Mutating a nanobody against a putative ethyl tert-butyl ether degradation protein

The surface covered by this nanobody ran from a helical stretch, across a loop and onto a strand of a putative ethyl tert-butyl ether degradation protein from Xylariales. It combined methionine, valine and alanine side chains with scattered polar and charged groups.

Target sequence: MSATPRTTISISYPQGTKFDMDYYLTKHMPLARAKWAQYGLKGCKVVQYGGADGAPYSVQSLLDFDSAEGWTRAVASPEAQDVMADVANFADKRPSMWVGGTVKEESC

Starting nanobody (VHH, 118 residues): EVQLQASGGGLVQPGGSLRLSCAASGIDGRIWTMSWYRQAPGKQREVVATILINGRTNYQDSVEGRFTISRDMAKNTVYLQMNSLKPEDTAVYFCNAAILFYGLEEYWGQGTQVTVSS

In silico complex, binder last:
Amino acid sequence: MSATPRTTISISYPQGTKFDMDYYLTKHMPLARAKWAQYGLKGCKVVQYGGADGAPYSVQSLLDFDSAEGWTRAVASPEAQDVMADVANFADKRPSMWVGGTVKEESC
Amino acid sequence: EVQLQASGGGLVQPGGSLRLSCAASGIDGRIWTMSWYRQAPGKQREVVATILINGRTNYQDSVEGRFTISRDMAKNTVYLQMNSLKPEDTAVYFCNAAILFYGLEEYWGQGTQVTVSS
Repeated sequence: MSATPRTTISISYPQGTKFDMDYYLTKHMPLARAKWAQYGLKGCKVVQYGGADGAPYSVQSLLDFDSAEGWTRAVASPEAQDVMADVANFADKRPSMWVGGTVKEESC
Repeated sequence: EVQLQASGGGLVQPGGSLRLSCAASGIDGRIWTMSWYRQAPGKQREVVATILINGRTNYQDSVEGRFTISRDMAKNTVYLQMNSLKPEDTAVYFCNAAILFYGLEEYWGQGTQVTVSS
């Protein structure tokens, strides 16, 4: 059991976003990992939704941080400028971003 | 406590120029984008120009080549230089900032009226 709360960052791109998935997976995510691992970024899950089921987002990433403090440091860091600015290279719309405490993570 | 103060609107002849300013105060996070939007009577508010954290700019097709967005990072102020103004540019112009504290939050300034008329 971790002594600090794990933290999940939800980054969601609305339906209709012109989204370059190849760039995202091969350029953006490695950039984010390279810049933010030092602040506790441990992994991510990238989900692509179909539009037919009424989902409000077409692409969602869930970033796994060791703690909320790690996320706060990542956002405040000089490196955040590069990560945030790179979004314009793969998406034509700004994402929604929320921060949540990870209550449980379980493999079944 | 984030406040955006827009200014610089006015009445101008077709073909004329105006420069809008938007000063941001109370920033306790990192500015991701600053943008100008406009809303003509009876129409929806639409994005006109955006400047990103790295200085990249995007423009609505109808203003590209005529309008220039720029930024003074030391003053947290964004500008919209509007040249070759046309009657269809008549609208209330609003500045917008997307700021990352914990999550991502949007802030809006008061509108400034731009009227292009002979």

All structures described here, and every gain, loss or tie, were computed rather than measured. Numbering is sequential along each chain and follows no antibody scheme. A script chose each mutation and applied it to the best design up to that point, which I call the template.

1. It seemed that F101E, placed in the starting template, made little difference to predicted binding. Binder Phe101 in CDR3 only grazed target Val75, and glutamate did the same. Binder Arg30 lost its hydrogen bond to the Val75 backbone, and binder Leu100 came away from target Met97, at no clear cost. Position 101 was probably too peripheral for the swap from ring to acid to matter, and the template stayed as it was.

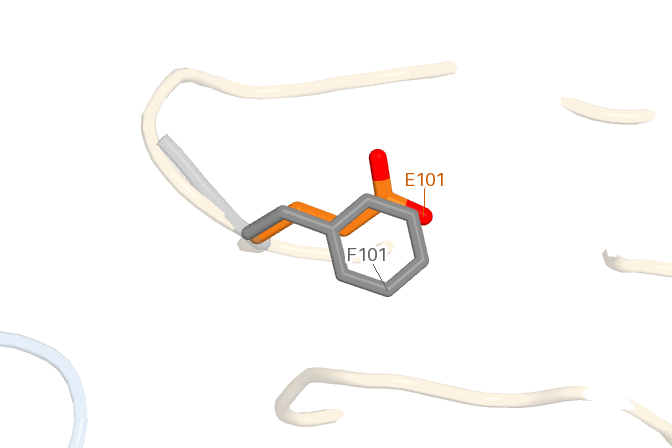
F101E, with the old side chain in gray and the new one in orange; target residues, blue in these close-ups, are here too distant to be drawn. Each close-up shows one of several predicted models, with close polar atoms joined by dashes; a bond that most other predictions lack is treated as absent in the text.

2. With N58K in place, the binder was predicted to hold the target better. Asn58 in CDR2 had no consistent partner, whereas lysine just reached target Ala88, and binder Asn54 gained contact with target Gln81. The longer reach or added charge may have helped, though such light contacts hardly explained the gain. This mutant became the template.

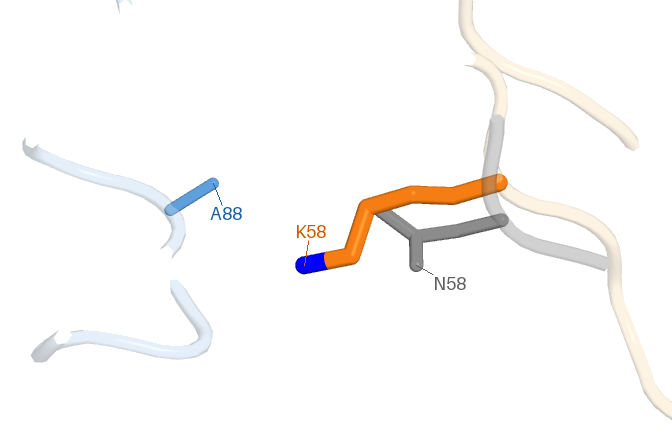
N58K beside target Ala88.

3. Mutant E106Q, modelled against the target, showed a large loss in affinity and was dropped. Glu106 in CDR3 had rested against target Arg94 and formed a salt bridge with it, but with glutamine the binder could not be placed reliably. The two side chains are nearly the same size, so the missing negative charge was the likely cause.

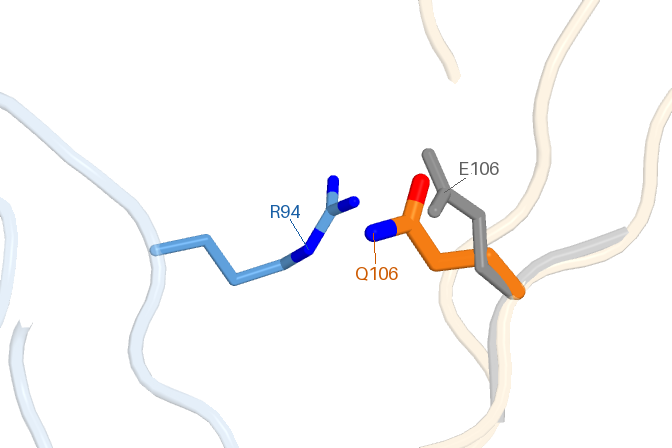
E106Q laid onto the template's pose, with target Arg94.

4. R30E appeared strongly unfavorable to predicted binding and was not kept. Arg30 in CDR1 had hydrogen-bonded to the backbone of target Val75, Ala76 and Ser77 while leaning on Val75. The mutant gave no trustworthy binding geometry. Arginine can donate hydrogen bonds to the carbonyls exposed at the end of a helix, whereas glutamate cannot and would probably be repelled by them.

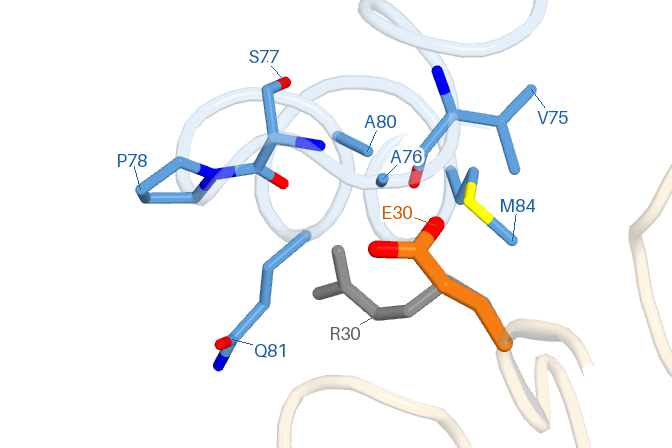
R30E laid onto the template's pose, near target Val75, Ala76, Ser77 and Met84.

5. With L104Y in place, the binder was expected to bind far worse, so leucine stayed. Leu104 in CDR3 had lain against target Arg94 and Met97, with a hydrogen bond between its own backbone and that of Met97. No convincing complex emerged for tyrosine. Its long, rigid ring may have left too little room for the two backbones to meet.

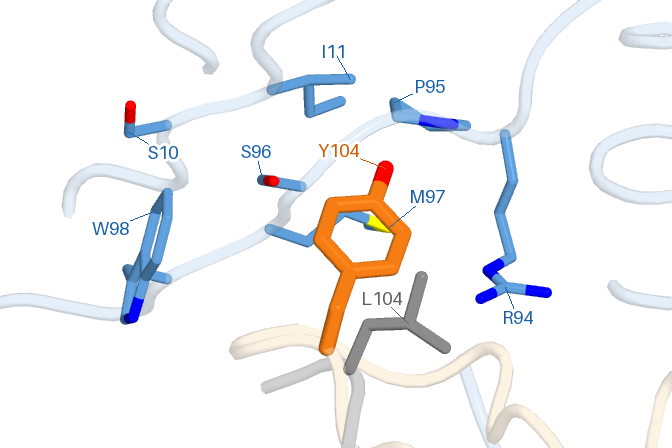
L104Y laid onto the template's pose, with target Ser10, Ile11 and Arg94 through Trp98.

6. Mutant W32F came out with a large loss in computed affinity and was discarded. Trp32 in CDR1 had spanned target Met84, Val87, Pro95 and Met97 and hydrogen-bonded to the Met84 backbone. With phenylalanine, the binder's position became uncertain. The smaller ring offers less surface and has no indole NH, which suggested that being aromatic was not enough here.

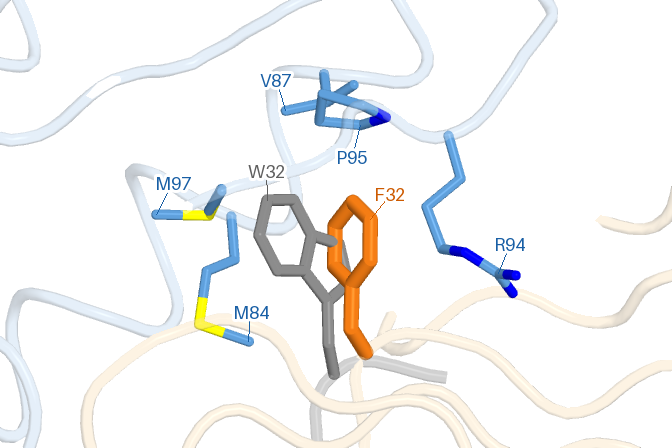
W32F among target Met84, Val87, Arg94, Pro95 and Met97.

7. It seemed that T33D, placed in the template, favored predicted binding. Thr33 in CDR1 had made a hydrogen bond to target Arg94, and aspartate turned this into a salt bridge, joining binder Glu106 on the same arginine. Binder Arg30 also gained packing against target Met84, as did binder Tyr102 against target Trp71. In exchange, the hydrogen bonds from binder Arg30 to target Val75 and from binder Trp32 to target Met84 disappeared, along with the contact between binder Asn54 and target Gln81. The new charge pair plausibly outweighed those losses, and the mutation was carried forward with N58K.

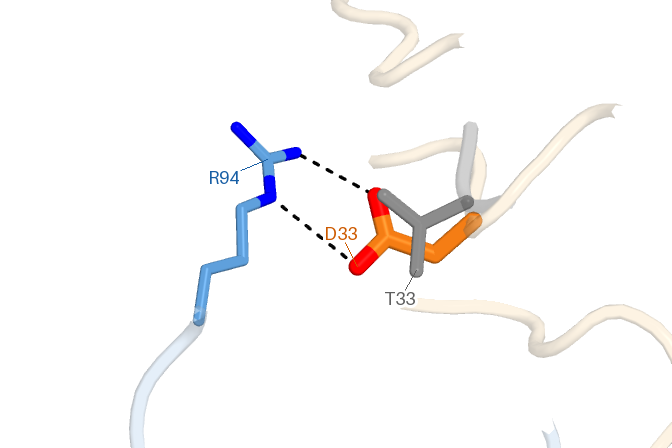
T33D next to target Arg94.

8. With N54D added, the binder was predicted to bind better. Aspartate sat against target Ala85 just as Asn54 in CDR2 had, but nearby binder Arg56 gained a hydrogen bond to the Ala85 backbone. The benefit may therefore have been indirect, with the new carboxylate helping to orient that arginine. The template now carried N58K+T33D+N54D.

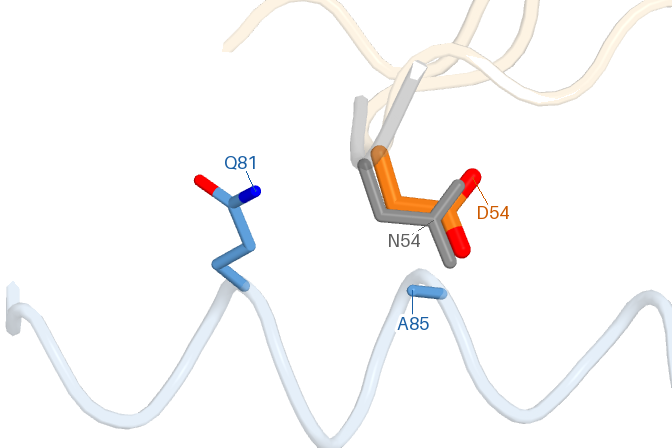
N54D with target Gln81 and Ala85.

9. Mutant Y102K showed essentially no change in modelled affinity. Tyr102 in CDR3 had hydrogen-bonded through its backbone to target Trp71 and touched target Val99. Lysine kept the bond but gave up Val99, and binder Arg30 lost its bond to the backbone of target Ala76. The tyrosine ring apparently contributed little, and the template was unchanged.

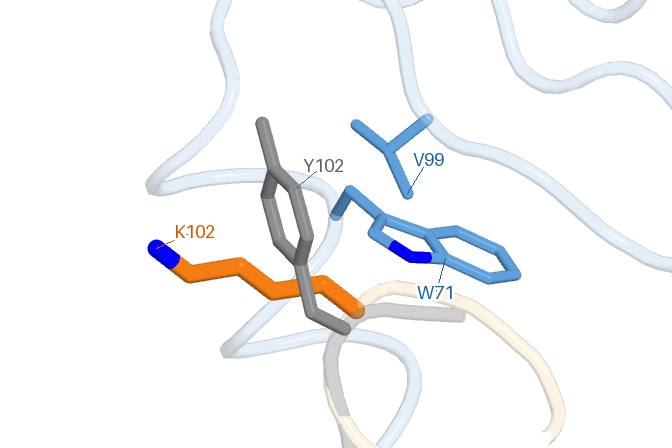
Y102K with target Trp71 and Val99.

10. W32L looked unfavorable to predicted binding and was set aside. Leucine reached only target Met84, leaving Val87, Pro95 and Met97 without the cover tryptophan had given them. Binder Leu104 also lost touch with target Pro95, while binder Arg30 picked up target Ala80. Together with W32F, this suggested that the broad indole was needed to bridge the target's helix and strand.

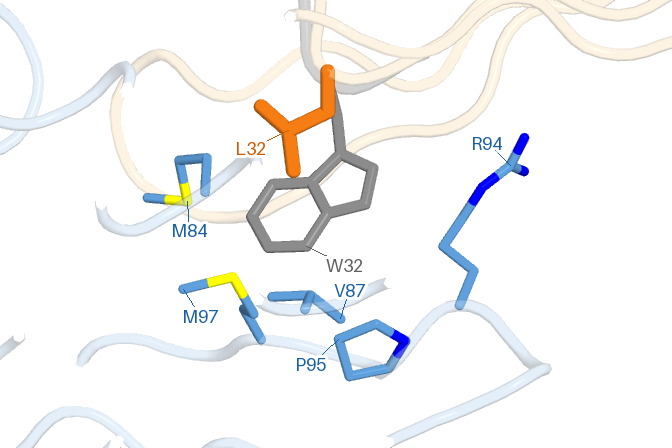
W32L among target Met84, Val87, Arg94, Pro95 and Met97.

11. With D33K in place, computed binding was far worse, and Asp33 was retained. The mutation replaced a salt-bridge partner of target Arg94 with a long, positively charged side chain, and no dependable arrangement of the complex was found. Repulsion between lysine and arginine was the simplest reading, perhaps compounded by crowding.

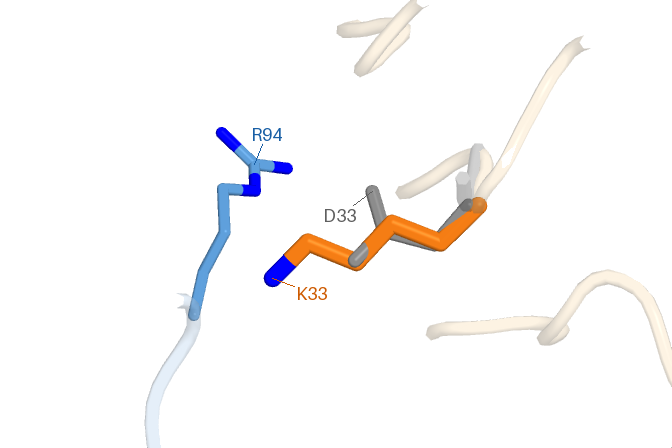
D33K laid onto the template's pose, with target Arg94.

12. Mutant Y102P had about the same predicted affinity as the template and did not replace it. Proline preserved both the backbone hydrogen bond to target Trp71 and the contact with target Val99, although binder Arg30 again let go of target Ala76. Since proline has no backbone NH, the bond presumably used the carbonyl of residue 102, which any amino acid can supply.

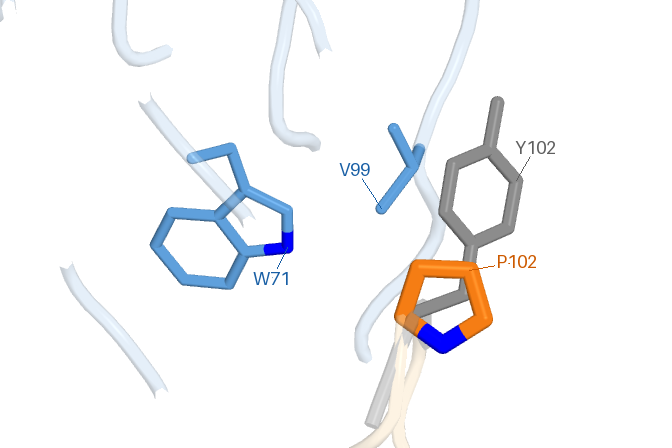
Y102P with target Trp71 and Val99.

13. It seemed that R30F weakened predicted binding, so arginine stayed. Phenylalanine lay against target Gln81 and Met84, but the Val75 contact and the hydrogen bonds to the target backbone at Ala76 and Ser77 were gone. Binder Leu104 also slipped off target Pro95. As with R30E, the likely problem was the removal of a hydrogen-bond donor, for which nonpolar packing did not compensate.

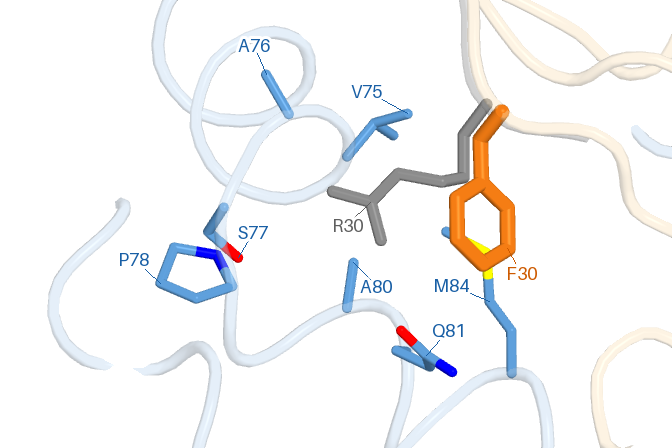
R30F near target Val75, Ala76, Ser77, Gln81 and Met84.

14. With L52Y in place, the binder was expected to bind worse, and the mutation was dropped. Leu52 in CDR2 had only brushed target Ala88, and tyrosine made no lasting contact at all. So small a change in contacts did not explain the result, though the larger ring might have disturbed neighboring binder residues.

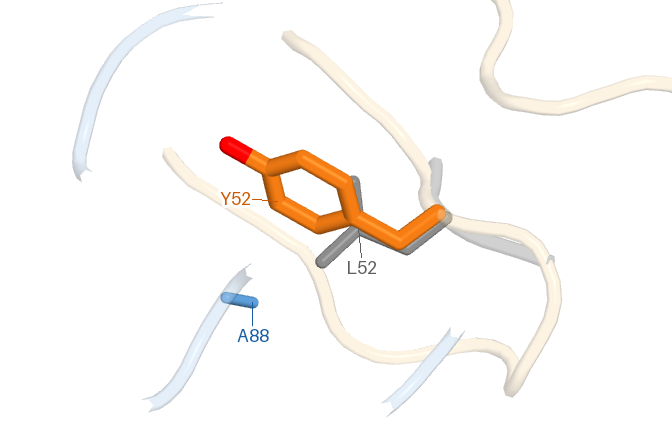
L52Y beside target Ala88.

15. Mutant L104F lost affinity in the model and was not kept. Phenylalanine still met target Arg94 and Met97, but it lacked leucine's contact with target Pro95 and the main-chain hydrogen bond to Met97. This fitted the reading of L104Y: an aromatic ring, even without a hydroxyl, probably held CDR3 away from the target strand.

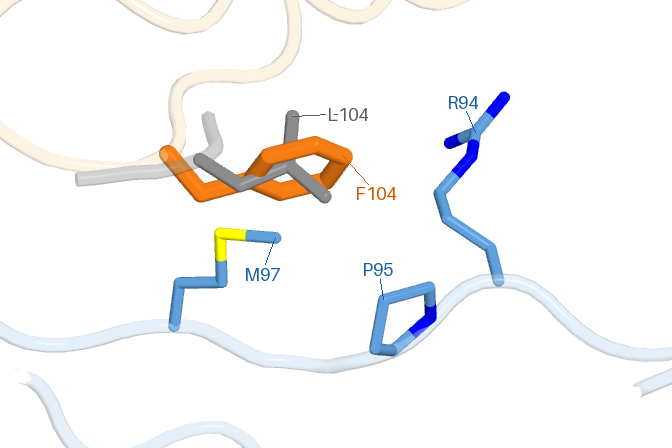
L104F with target Arg94, Pro95 and Met97.

16. Y102M appeared inconsequential for predicted binding, leaving the template as it was. Methionine maintained the backbone hydrogen bond to target Trp71 and the packing against target Val99. A flexible nonpolar chain seemed to serve as well as the ring.

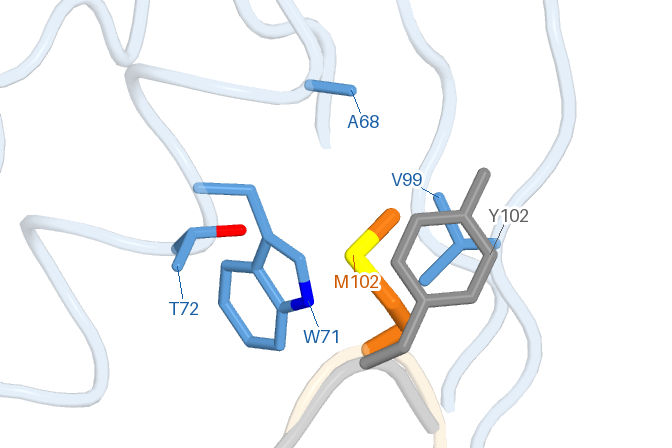
Y102M with target Ala68, Trp71, Thr72 and Val99.

17. With D33Q in place, the binder was predicted to bind far worse, and aspartate stayed. Neutral glutamine could not reproduce the salt bridge to target Arg94, and the mutant had no well-defined placement. Charge repulsion could not be blamed this time. Because the short, neutral threonine had been workable earlier, extra length probably mattered along with the lost charge.

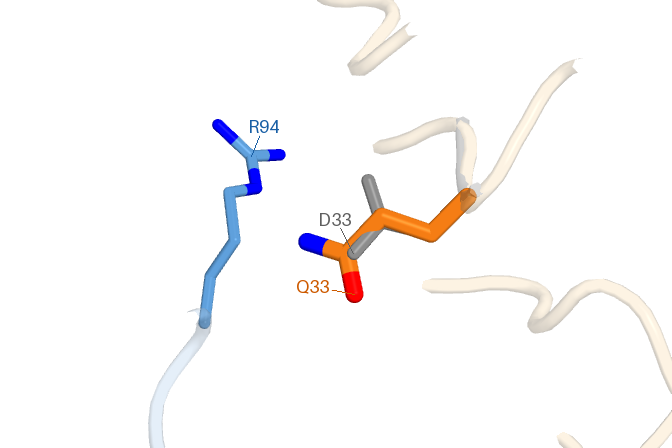
D33Q laid onto the template's pose, with target Arg94.

18. Mutant L104D showed a large drop in computed affinity and was discarded. Leucine had covered target Arg94, Pro95 and Met97, whereas aspartate yielded no credible complex. An acid near Arg94 had helped at binder position 33, but here it removed nonpolar surface and probably forced a charge against the target's proline and methionine.

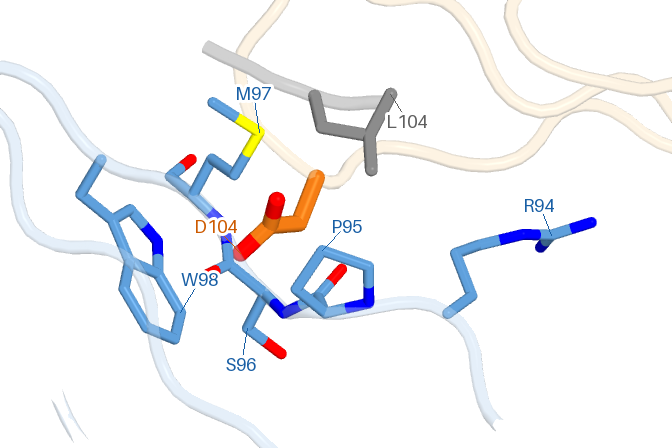
L104D laid onto the template's pose, with target Arg94 through Trp98.

19. It seemed that Y102N left predicted binding about where it was, and it was not adopted. Even this small polar residue kept the backbone hydrogen bond to target Trp71 and the contact with target Val99. That supported the idea that position 102 worked mainly through its backbone.

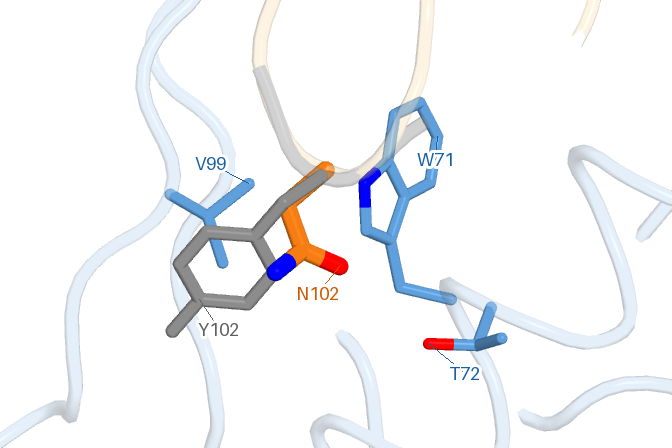
Y102N with target Trp71, Thr72 and Val99.

The best design overall was T33D+N54D+N58K. It was predicted to bind far better than the starting nanobody, although its interface was modelled with only moderate confidence.

Final sequence: EVQLQASGGGLVQPGGSLRLSCAASGIDGRIWDMSWYRQAPGKQREVVATILIDGRTKYQDSVEGRFTISRDMAKNTVYLQMNSLKPEDTAVYFCNAAILFYGLEEYWGQGTQVTVSS

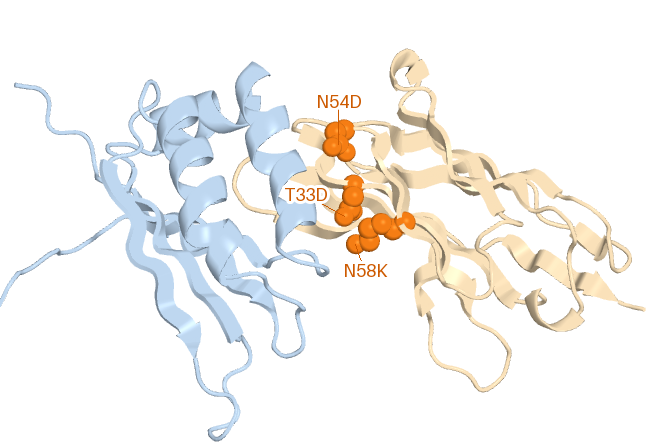
The whole final complex, with the target in pale blue, the binder in pale orange and the side chains of T33D+N54D+N58K as orange spheres.

For anyone designing against this surface, the predictions favored a pair of acids around target Arg94: a short aspartate at binder position 33 and a glutamate at 106. Beside them, they favored tryptophan at 32 to span target Met84, Val87, Pro95 and Met97, and leucine at 104 to fit closely against the strand. Arginine was preferred at 30, where it donated hydrogen bonds to the target backbone at Ala76 and Ser77. In CDR2, Asp54 and Lys58 each improved predicted binding near target Ala85 and Ala88, for less certain reasons. Binder Ile53, Arg56, Asn96, Ala98 and Leu100 also contacted the target in the final model, but were never varied.

The predictions argued against neutralizing either acid at target Arg94, lengthening binder residue 33, shrinking Trp32, replacing Arg30 with an acid or a nonpolar ring, putting an aromatic or acidic residue at 104, or placing tyrosine at 52. They left the most freedom at binder position 102, which accepted every side chain tried, and some at 101, which tolerated glutamate.